# A nanobody interface with a RimJ/RimL family N-acetyltransferase

## The starting design

The starting design was a 112-residue nanobody, modelled against the edge of a set of strands in a RimJ/RimL family N-acetyltransferase from Micrococcaceae. All structures and binding outcomes here are computational estimates, and none was measured. Residues are numbered sequentially along each chain, not by an antibody scheme.

Target sequence: MELIDFSQPPTLTDDGLTLRKHRLEDVDAVYERCRDAASIAWTTIPREYTRDMAEEYVKGLLAGDGPTWSWALEADGTYAGTLDLRFSGVDNAEELELARADAERFGGVRPLPTGEVGFVTHPAFRGRGLMGRAVRLGLGEAFRRGLIERAVWKAKAGNVGSLKAARAAGFPPHIEAPAILSERGINNDGWVSVLTREQWETAQSEAG

Starting nanobody: EVQLVESGGGLVQAGGSLRLSCVASGITGPLKNMAWYRQPPGNERDWVATITDSGTKYADSVKGRFTVSRDNAKNTLYLQMNSLEPEDTATYYCWDEDRLIWGQGTLVTVSS

The two are predicted to dock like this:
């Protein structure tokens, strides 16, 4: 069993798109994206987002605060958004703290190795298909390394931009999950999709 | 491994009642964010009811007739179905949002 340093996500590239570790120079772009009304409406971004929050967010990603690969997207050298892949059920030394938390959440039964995607596209880069490509790249890497047996995407119901990105990345049609997304004491209506390894493998063989 | 097993389905006349159970096995922690779905013959799976620590919610087509509840001492989710109609005929599935698993389903047939 190899140890995974989640603070060091692998750099991934595809035709002008790069997924890389965040850096302090990203703070201003993160701040800008998090003040966007659509970003606030459809994600967990606080309504009164400050630059200090953006700085603390980026510093937290650099410190590796959890079992998460966190990528900054670059399109032609410019920050275009953030993609997180949050792991659960992955066996490694850093997983000991996560396994304890997962045991509390799941009642002591280890779940299937799972990667949950979360992402925000910078408003200047929306509508270009970049996030769908990024999610496909990140999930592909996690599947190829054997780190996950399934991927999960969740969004507030009505977030069509997020849905399009998830579908482009290979997620099957979502299910409706009313009142099930608990955020800050409020249960939101949600959309949920699960991509299994088997579905991912089938898509790979059909593309080849 | 963790499994959800539904039971309590069967054939019932319109106007009748059934109580479905969904027993979670292989766990020791609570059921929290849970839901019932149903798949009518030849159709897609539709949401029926949700239960979380913040409360319950129901699809309009079942509101007032169905009640979702849970008993964490027994790791069991329930769906009480009253005033059943032929349109309620479906395979009923439980869903655990936290563990991201489906049950295997239990068939309910409501005859007119």
């Amino acid at each position: 069993m190899e140890l995974i340093d989640f603070s060091q996500p692998p750099t991934l590239t595809d035709d002008g798109l790069t997924l890389r570790k965040h850096r302090l120079e990203d703070v201003d772009a993160v701040y800008e994206r998090c003040r966007d009304a659509a970003s606030i409406a459809w994600t967990t971004i606080p309504r009164e987002y400050t630059r200090d929050m953006a700085e603390e967010y980026v510093k937290g990603l650099l410190a590796g605060d959890g079992p998460t690969w966190s990528w900054a997207l670059e399109a032609d050298g410019t920050y275009a958004g953030t993609l997180d892949l949050r792991f659960s059920g992955v066996d490694n030394a850093e997983e000991l703290e996560l396994a304890r938390a997962d045991a509390e959440r799941f009642g002591g039964v280890r779940p299937l190795p799972t990667g949950e995607v979360g992402f925000v596209t910078h408003p200047a880069f929306r509508g270009r298909g970049l996030m769908g490509r990024a999610v496909r790249l990140g999930l592909g890497e996690a599947f190829r390394r054997g780190l996950i047996e399934r991927a999960v995407w969740k969004a507030k119901a009505g977030n069509v931009g997020s849905l399009k990105a998830a579908r482009a990345a290979g997620f099957p049609p979502h299910i409706e999950a009313p009142a099930i997304l608990s955020e800050r004491g409020i249960n939101n209506d949600g959309w949920v999709s699960v991509l299994t390894r088997e579905q991912w493998e089938t898509a790979q063989s059909e593309a080849g | 491994e963790v499994q959800l097993v539904e039971s309590g389905g069967g054939l019932v006349q319109a106007g009748g009642s059934l109580r479905l159970s969904c027993v979670a096995s292989g766990i020791t922690g609570p059921l929290k964010n849970m839901a019932w779905y149903r798949q009518p013959p030849g159709n897609e799976r539709d949401w029926v009811a949700t239960i979380t620590d913040s409360g319950t919610k129901y699809a309009d087509s079942v509101k007032g007739r169905f009640t979702v509840s849970r008993d964490n001492a027994k790791n069991t989710l329930y769906l009480q179905m009253n005033s059943l109609e032929p349109e309620d005929t479906a395979t009923y599935y439980c869903w655990d949002e936290d563990r991201l698993i489906w049950g295997q389903g239990t068939l309910v047939t409501v005859s007119s």

The binder's CDR2 lay along target P178, A179 and I180 and reached N187 and D189. Its framework residues Y37, W47 and W102 met target E176, P178 and I175, respectively. CDR3 made backbone hydrogen bonds to target R150 and salt bridges with K154 and R105. Each variant was built on, and compared with, the best design so far, called the incumbent.

## CDR3 and the neighbouring loops

The first replacement, L100V in CDR3, made the modelled interaction much stronger. Leucine had rested against target R150 and V152; valine kept the V152 contact and the backbone hydrogen bond to R150 but no longer packed against that arginine. The pose shifted, and binder W95 met target I175 and V192. The shorter, β-branched side chain may have let the loop settle against these hydrophobic residues. This variant became the incumbent.

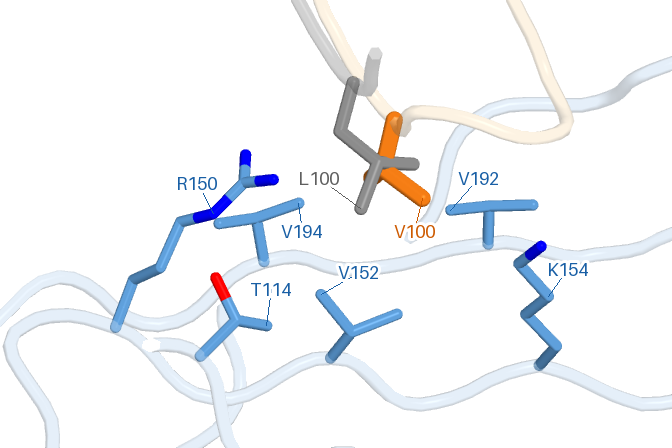
L100V near target R150, V152 and V192, with the old side chain gray, the new one orange and target residues blue, as in all close-ups. Throughout, dashed lines are the polar contacts of just the one model drawn; the discussion ignores those that don't recur across predictions.

N33K+D98Y, spanning CDR1 and CDR3, left predicted binding essentially unchanged. Lysine lay against target I180 as asparagine had, and tyrosine, like aspartate, only grazed target K154. Binder W95 gained contacts with target A177 and I180, but with no net benefit, and the pair was set aside.

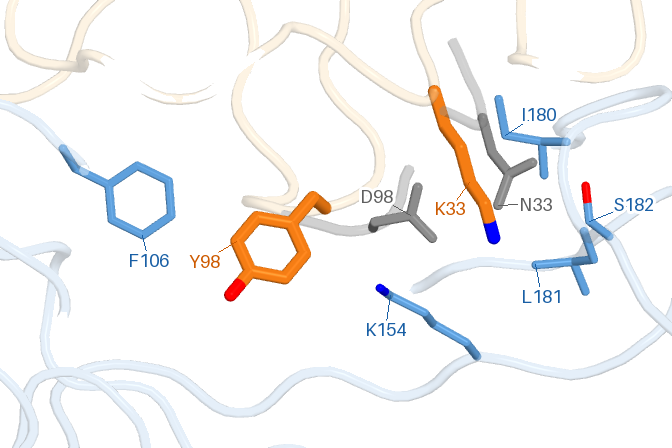
N33K+D98Y with target K154, I180, L181 and S182.

D53N in CDR2 was superior by the score and was carried forward. Neither residue touched the target consistently, so any effect was probably indirect. Binder N33 gained a hydrogen bond to the backbone of target I180, and W95 now packed against A177 and I180. Those W95 contacts had also appeared in the previous variant, so they do not explain the gain by themselves.

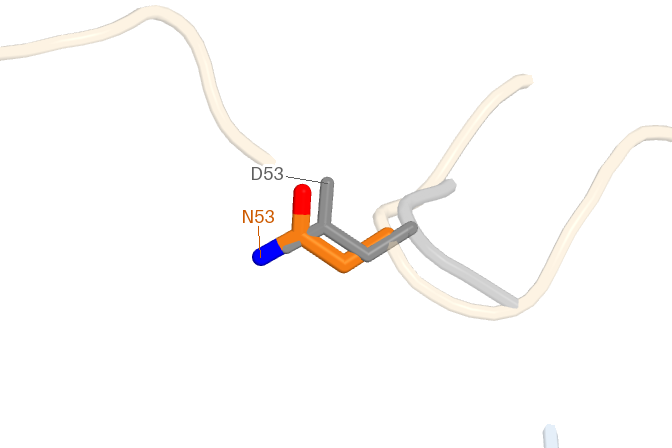
D53N, with no target residue close enough to be drawn.

With R99F in CDR3, the modelled interaction held level. Phenylalanine retained the backbone hydrogen bond to target R150 and added packing against F106 and P111. Elsewhere, binder K57 formed a salt bridge with target D189, while binder T52 lost touch with I180. Gains and losses may have cancelled, and arginine stayed.

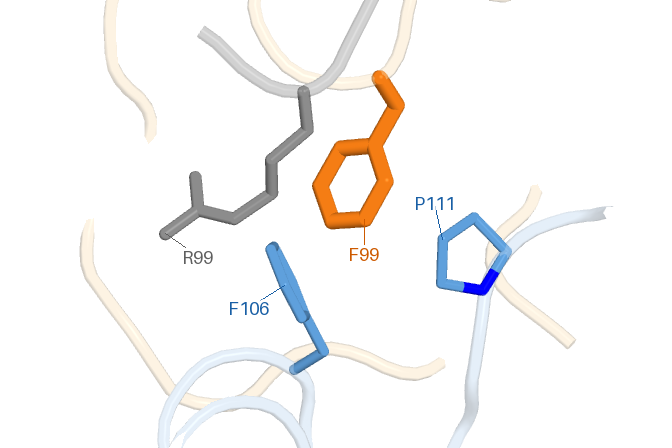
R99F beside target F106 and P111.

## The surface around target A179 and I180

N33I in CDR1 was expected to hurt binding severely. Asparagine had both packed against target I180 and hydrogen-bonded to its backbone, whereas the isoleucine variant could not be placed reliably. Losing that bond is an incomplete explanation, since earlier incumbents had managed without it. Because lysine had been tolerated in a paired replacement, isoleucine's branching or lack of polarity may have been the difficulty.

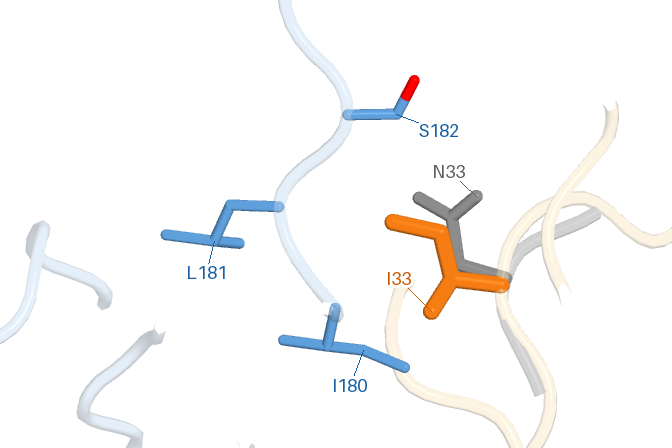
N33I laid onto the earlier design's pose, near target I180, L181 and S182.

The CDR2 pair T52S+K57I was far inferior by the score. Binder T52 had packed against target I180 and N187 and hydrogen-bonded to the latter, while K57 had rested on A179. No dependable pose emerged, and this variant could not apportion the damage between its replacements.

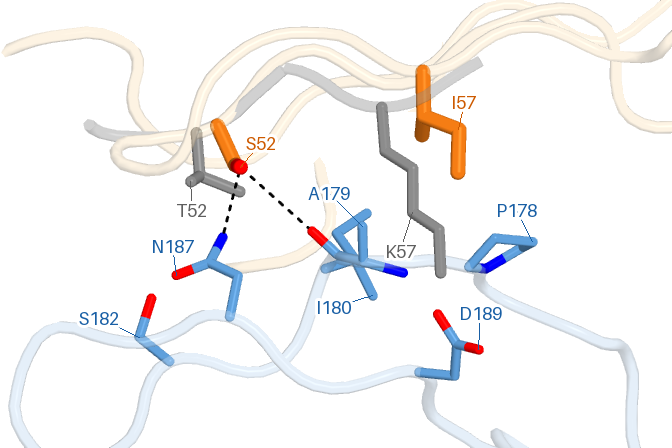
T52S+K57I with target A179, I180, N187 and D189.

T52S alone also made the modelled interaction much weaker. Serine preserved the hydrogen bond to target N187 but, lacking threonine's methyl group, lost the packing against I180 and N187. The bond from binder N33 to I180 disappeared too, as did W95's contacts with A177 and I180. The methyl therefore seemed to help seat the wider interface. This replacement could account for the preceding loss, leaving the effect of K57I unknown.

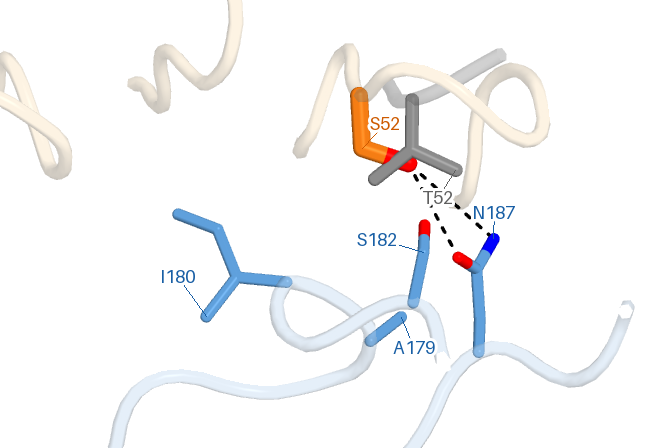
T52S beside target I180 and N187.

Predicted binding fell sharply with T50M, also in CDR2. Threonine had hydrogen-bonded to the backbone of target P178 while fitting against A179 and I180. Methionine is longer and has no hydroxyl, and its variant gave no trustworthy pose, suggesting a poor fit in this close-packed spot.

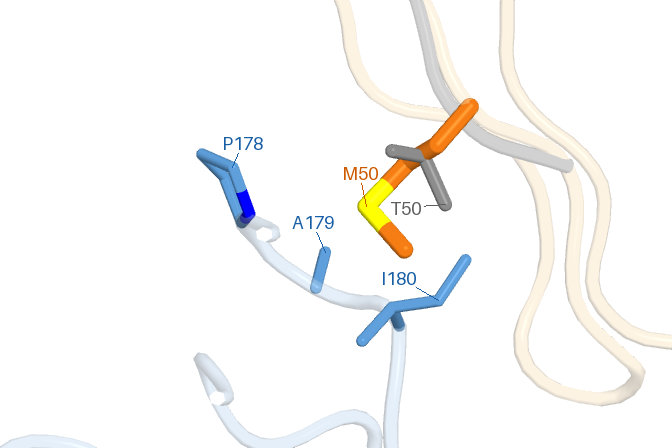
T50M laid onto the earlier design's pose, against target P178, A179 and I180.

T50A was likewise expected to hurt greatly. Alanine still touched target A179 but lost the P178 bond and the I180 packing, and the same N33 and W95 contacts vanished as with T52S. With both a larger and a smaller nonpolar residue disfavored, position 50 appeared to need threonine's hydroxyl, its compact shape, or both.

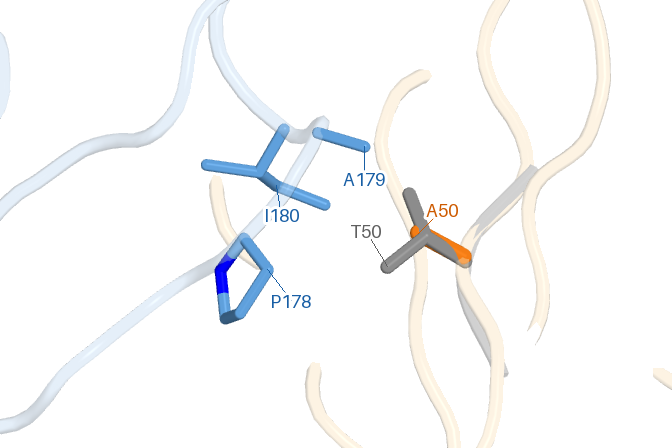
T50A against target P178, A179 and I180.

T52N+E97Q, in CDR2 and CDR3, considerably weakened the modelled interaction. Asparagine hydrogen-bonded to target N187 and the A179 backbone but gave up threonine's packing. Glutamine kept glutamate's I180 contact and backbone bond to target K154, although, being neutral, it lost the salt bridge. Those N33 and W95 contacts again dropped away. The resemblance to T52S pointed toward position 52, but neither replacement was tested alone.

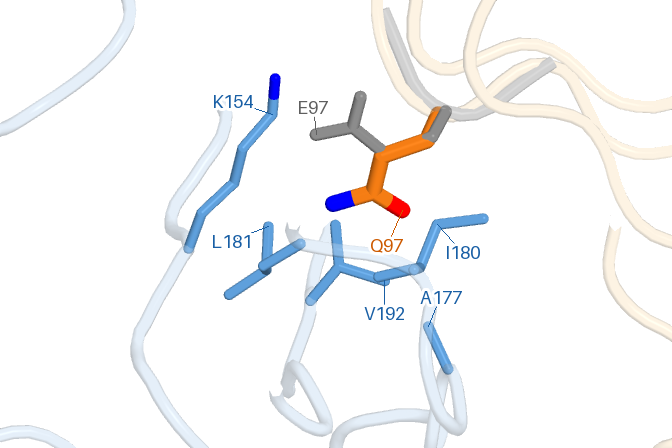
E97Q, one replacement of the pair, near target K154, I180 and L181.

## The hydrophobic patch and target K154

W95F in CDR3 proved far inferior by the score. Tryptophan had spanned target I175, A177, I180 and V192, whereas phenylalanine reached only I175 and I180. New packing between binder E97 and target K154 did not compensate. The patch apparently called for the breadth of the indole ring, not merely an aromatic residue.

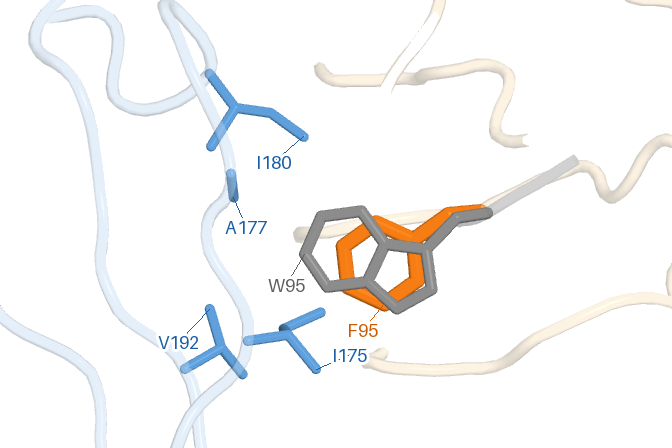
W95F over target I175, A177, I180 and V192.

Further along CDR3, D98W made no appreciable predicted difference and was not retained. Tryptophan only brushed target K154, as aspartate had. Extra bulk seemed to offer little where the side chain had so little to pack against.

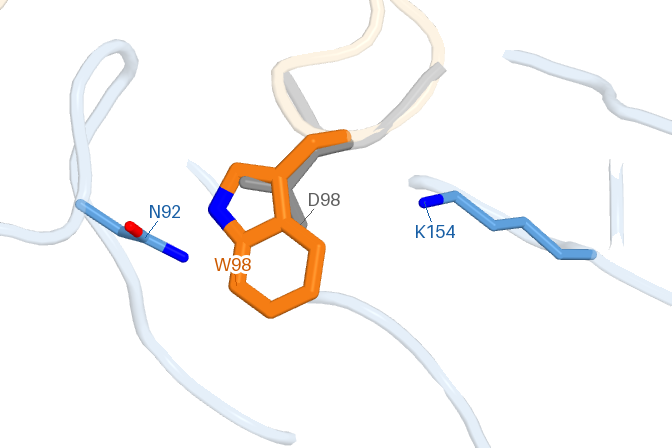
D98W near target N92 and K154.

S54D+E97Y, in CDR2 and CDR3, was expected to help and became the new incumbent. Aspartate kept serine's hydrogen bond to target S182 but lost its contact with G185. Tyrosine preserved the backbone bond to target K154 and traded the salt bridge for packing that extended beyond I180 to K154, L181 and V192. An aromatic ring suits such aliphatic surfaces, including lysine's hydrocarbon stem. That broader coverage is a plausible source of the gain, which came despite binder N33 losing its bond to I180, but the replacements were never separated.

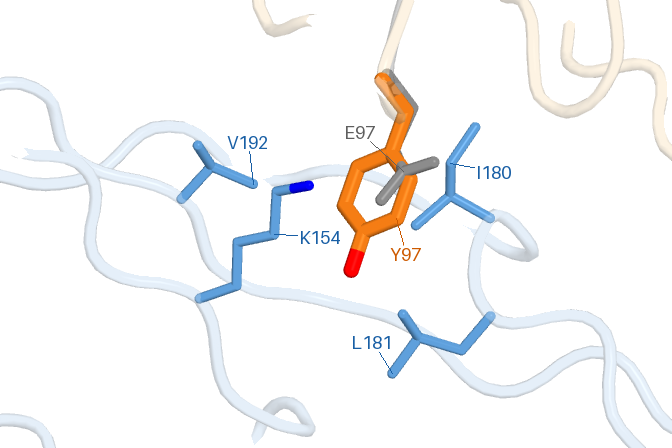
E97Y, one replacement of the pair, among target K154, I180, L181 and V192.

## The margins of the interface

G55V in CDR2 was neither superior nor inferior by the score. Glycine had made no lasting contact, and valine reached target N187. Touching this polar side chain evidently added little, and glycine remained.

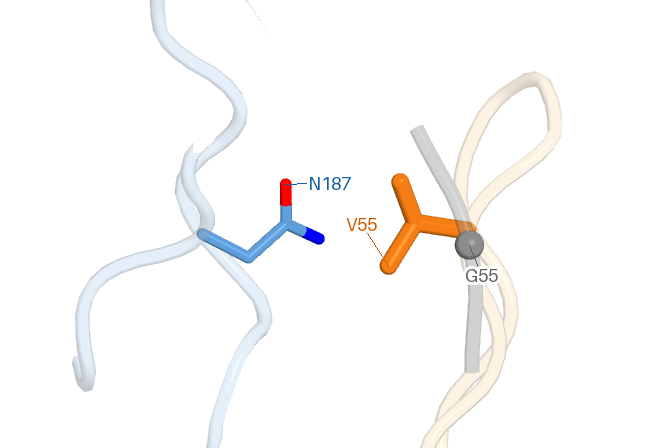
G55V beside target N187.

The modelled interaction was also about the same after I101L in CDR3. Isoleucine had only skimmed target R150, and leucine made no consistent contact, which fits a peripheral position. The incumbent stood.

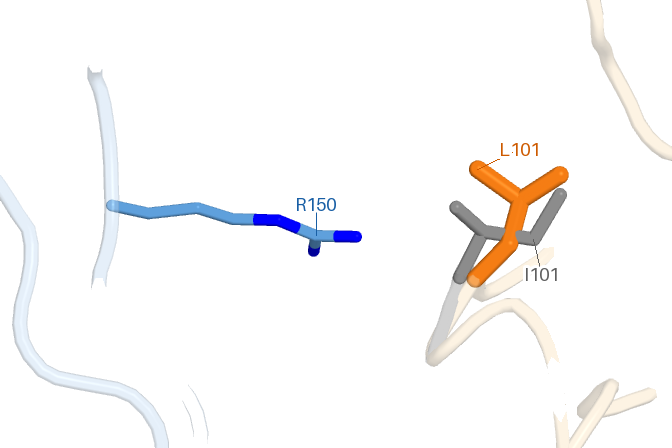
I101L near target R150.

## The final design and the target's preferences

The best design overall carried D53N+S54D+E97Y+L100V. It was far superior to the start by the score, and its interface was predicted with confidence.

Final nanobody: EVQLVESGGGLVQAGGSLRLSCVASGITGPLKNMAWYRQPPGNERDWVATITNDGTKYADSVKGRFTVSRDNAKNTLYLQMNSLEPEDTATYYCWDYDRVIWGQGTLVTVSS

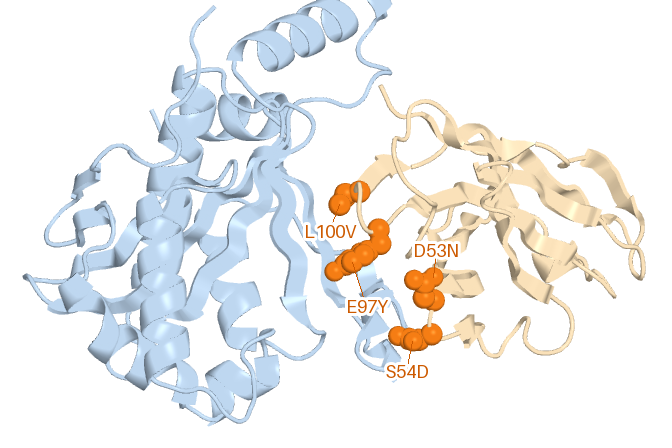
The final complex, with the target pale blue, the binder pale orange and side chains that differ from the start as orange spheres.

The predictions favor a binder that closely covers target I180 and its hydrophobic neighbours. That means tryptophan at binder position 95 over target A177 and V192, probably tyrosine at 97 against K154, I180, L181 and V192, and compact valine at 100 on V152. Threonine is favored at 50, where it combines packing with a bond to the P178 backbone, and at 52, where its methyl appears to matter. Asparagine suits 33 and, indirectly, 53. CDR3 backbone bonds to target R150 and K154, a bond from binder 54 to target S182, and framework Y37, W47 and W102 complete the modelled interface, although those framework residues were never varied.

The predictions argue against replacing either threonine, shrinking W95 or putting isoleucine at 33. The replacements tried at binder positions 55, 98, 99 and 101 offered no expected gain, even where they added contacts.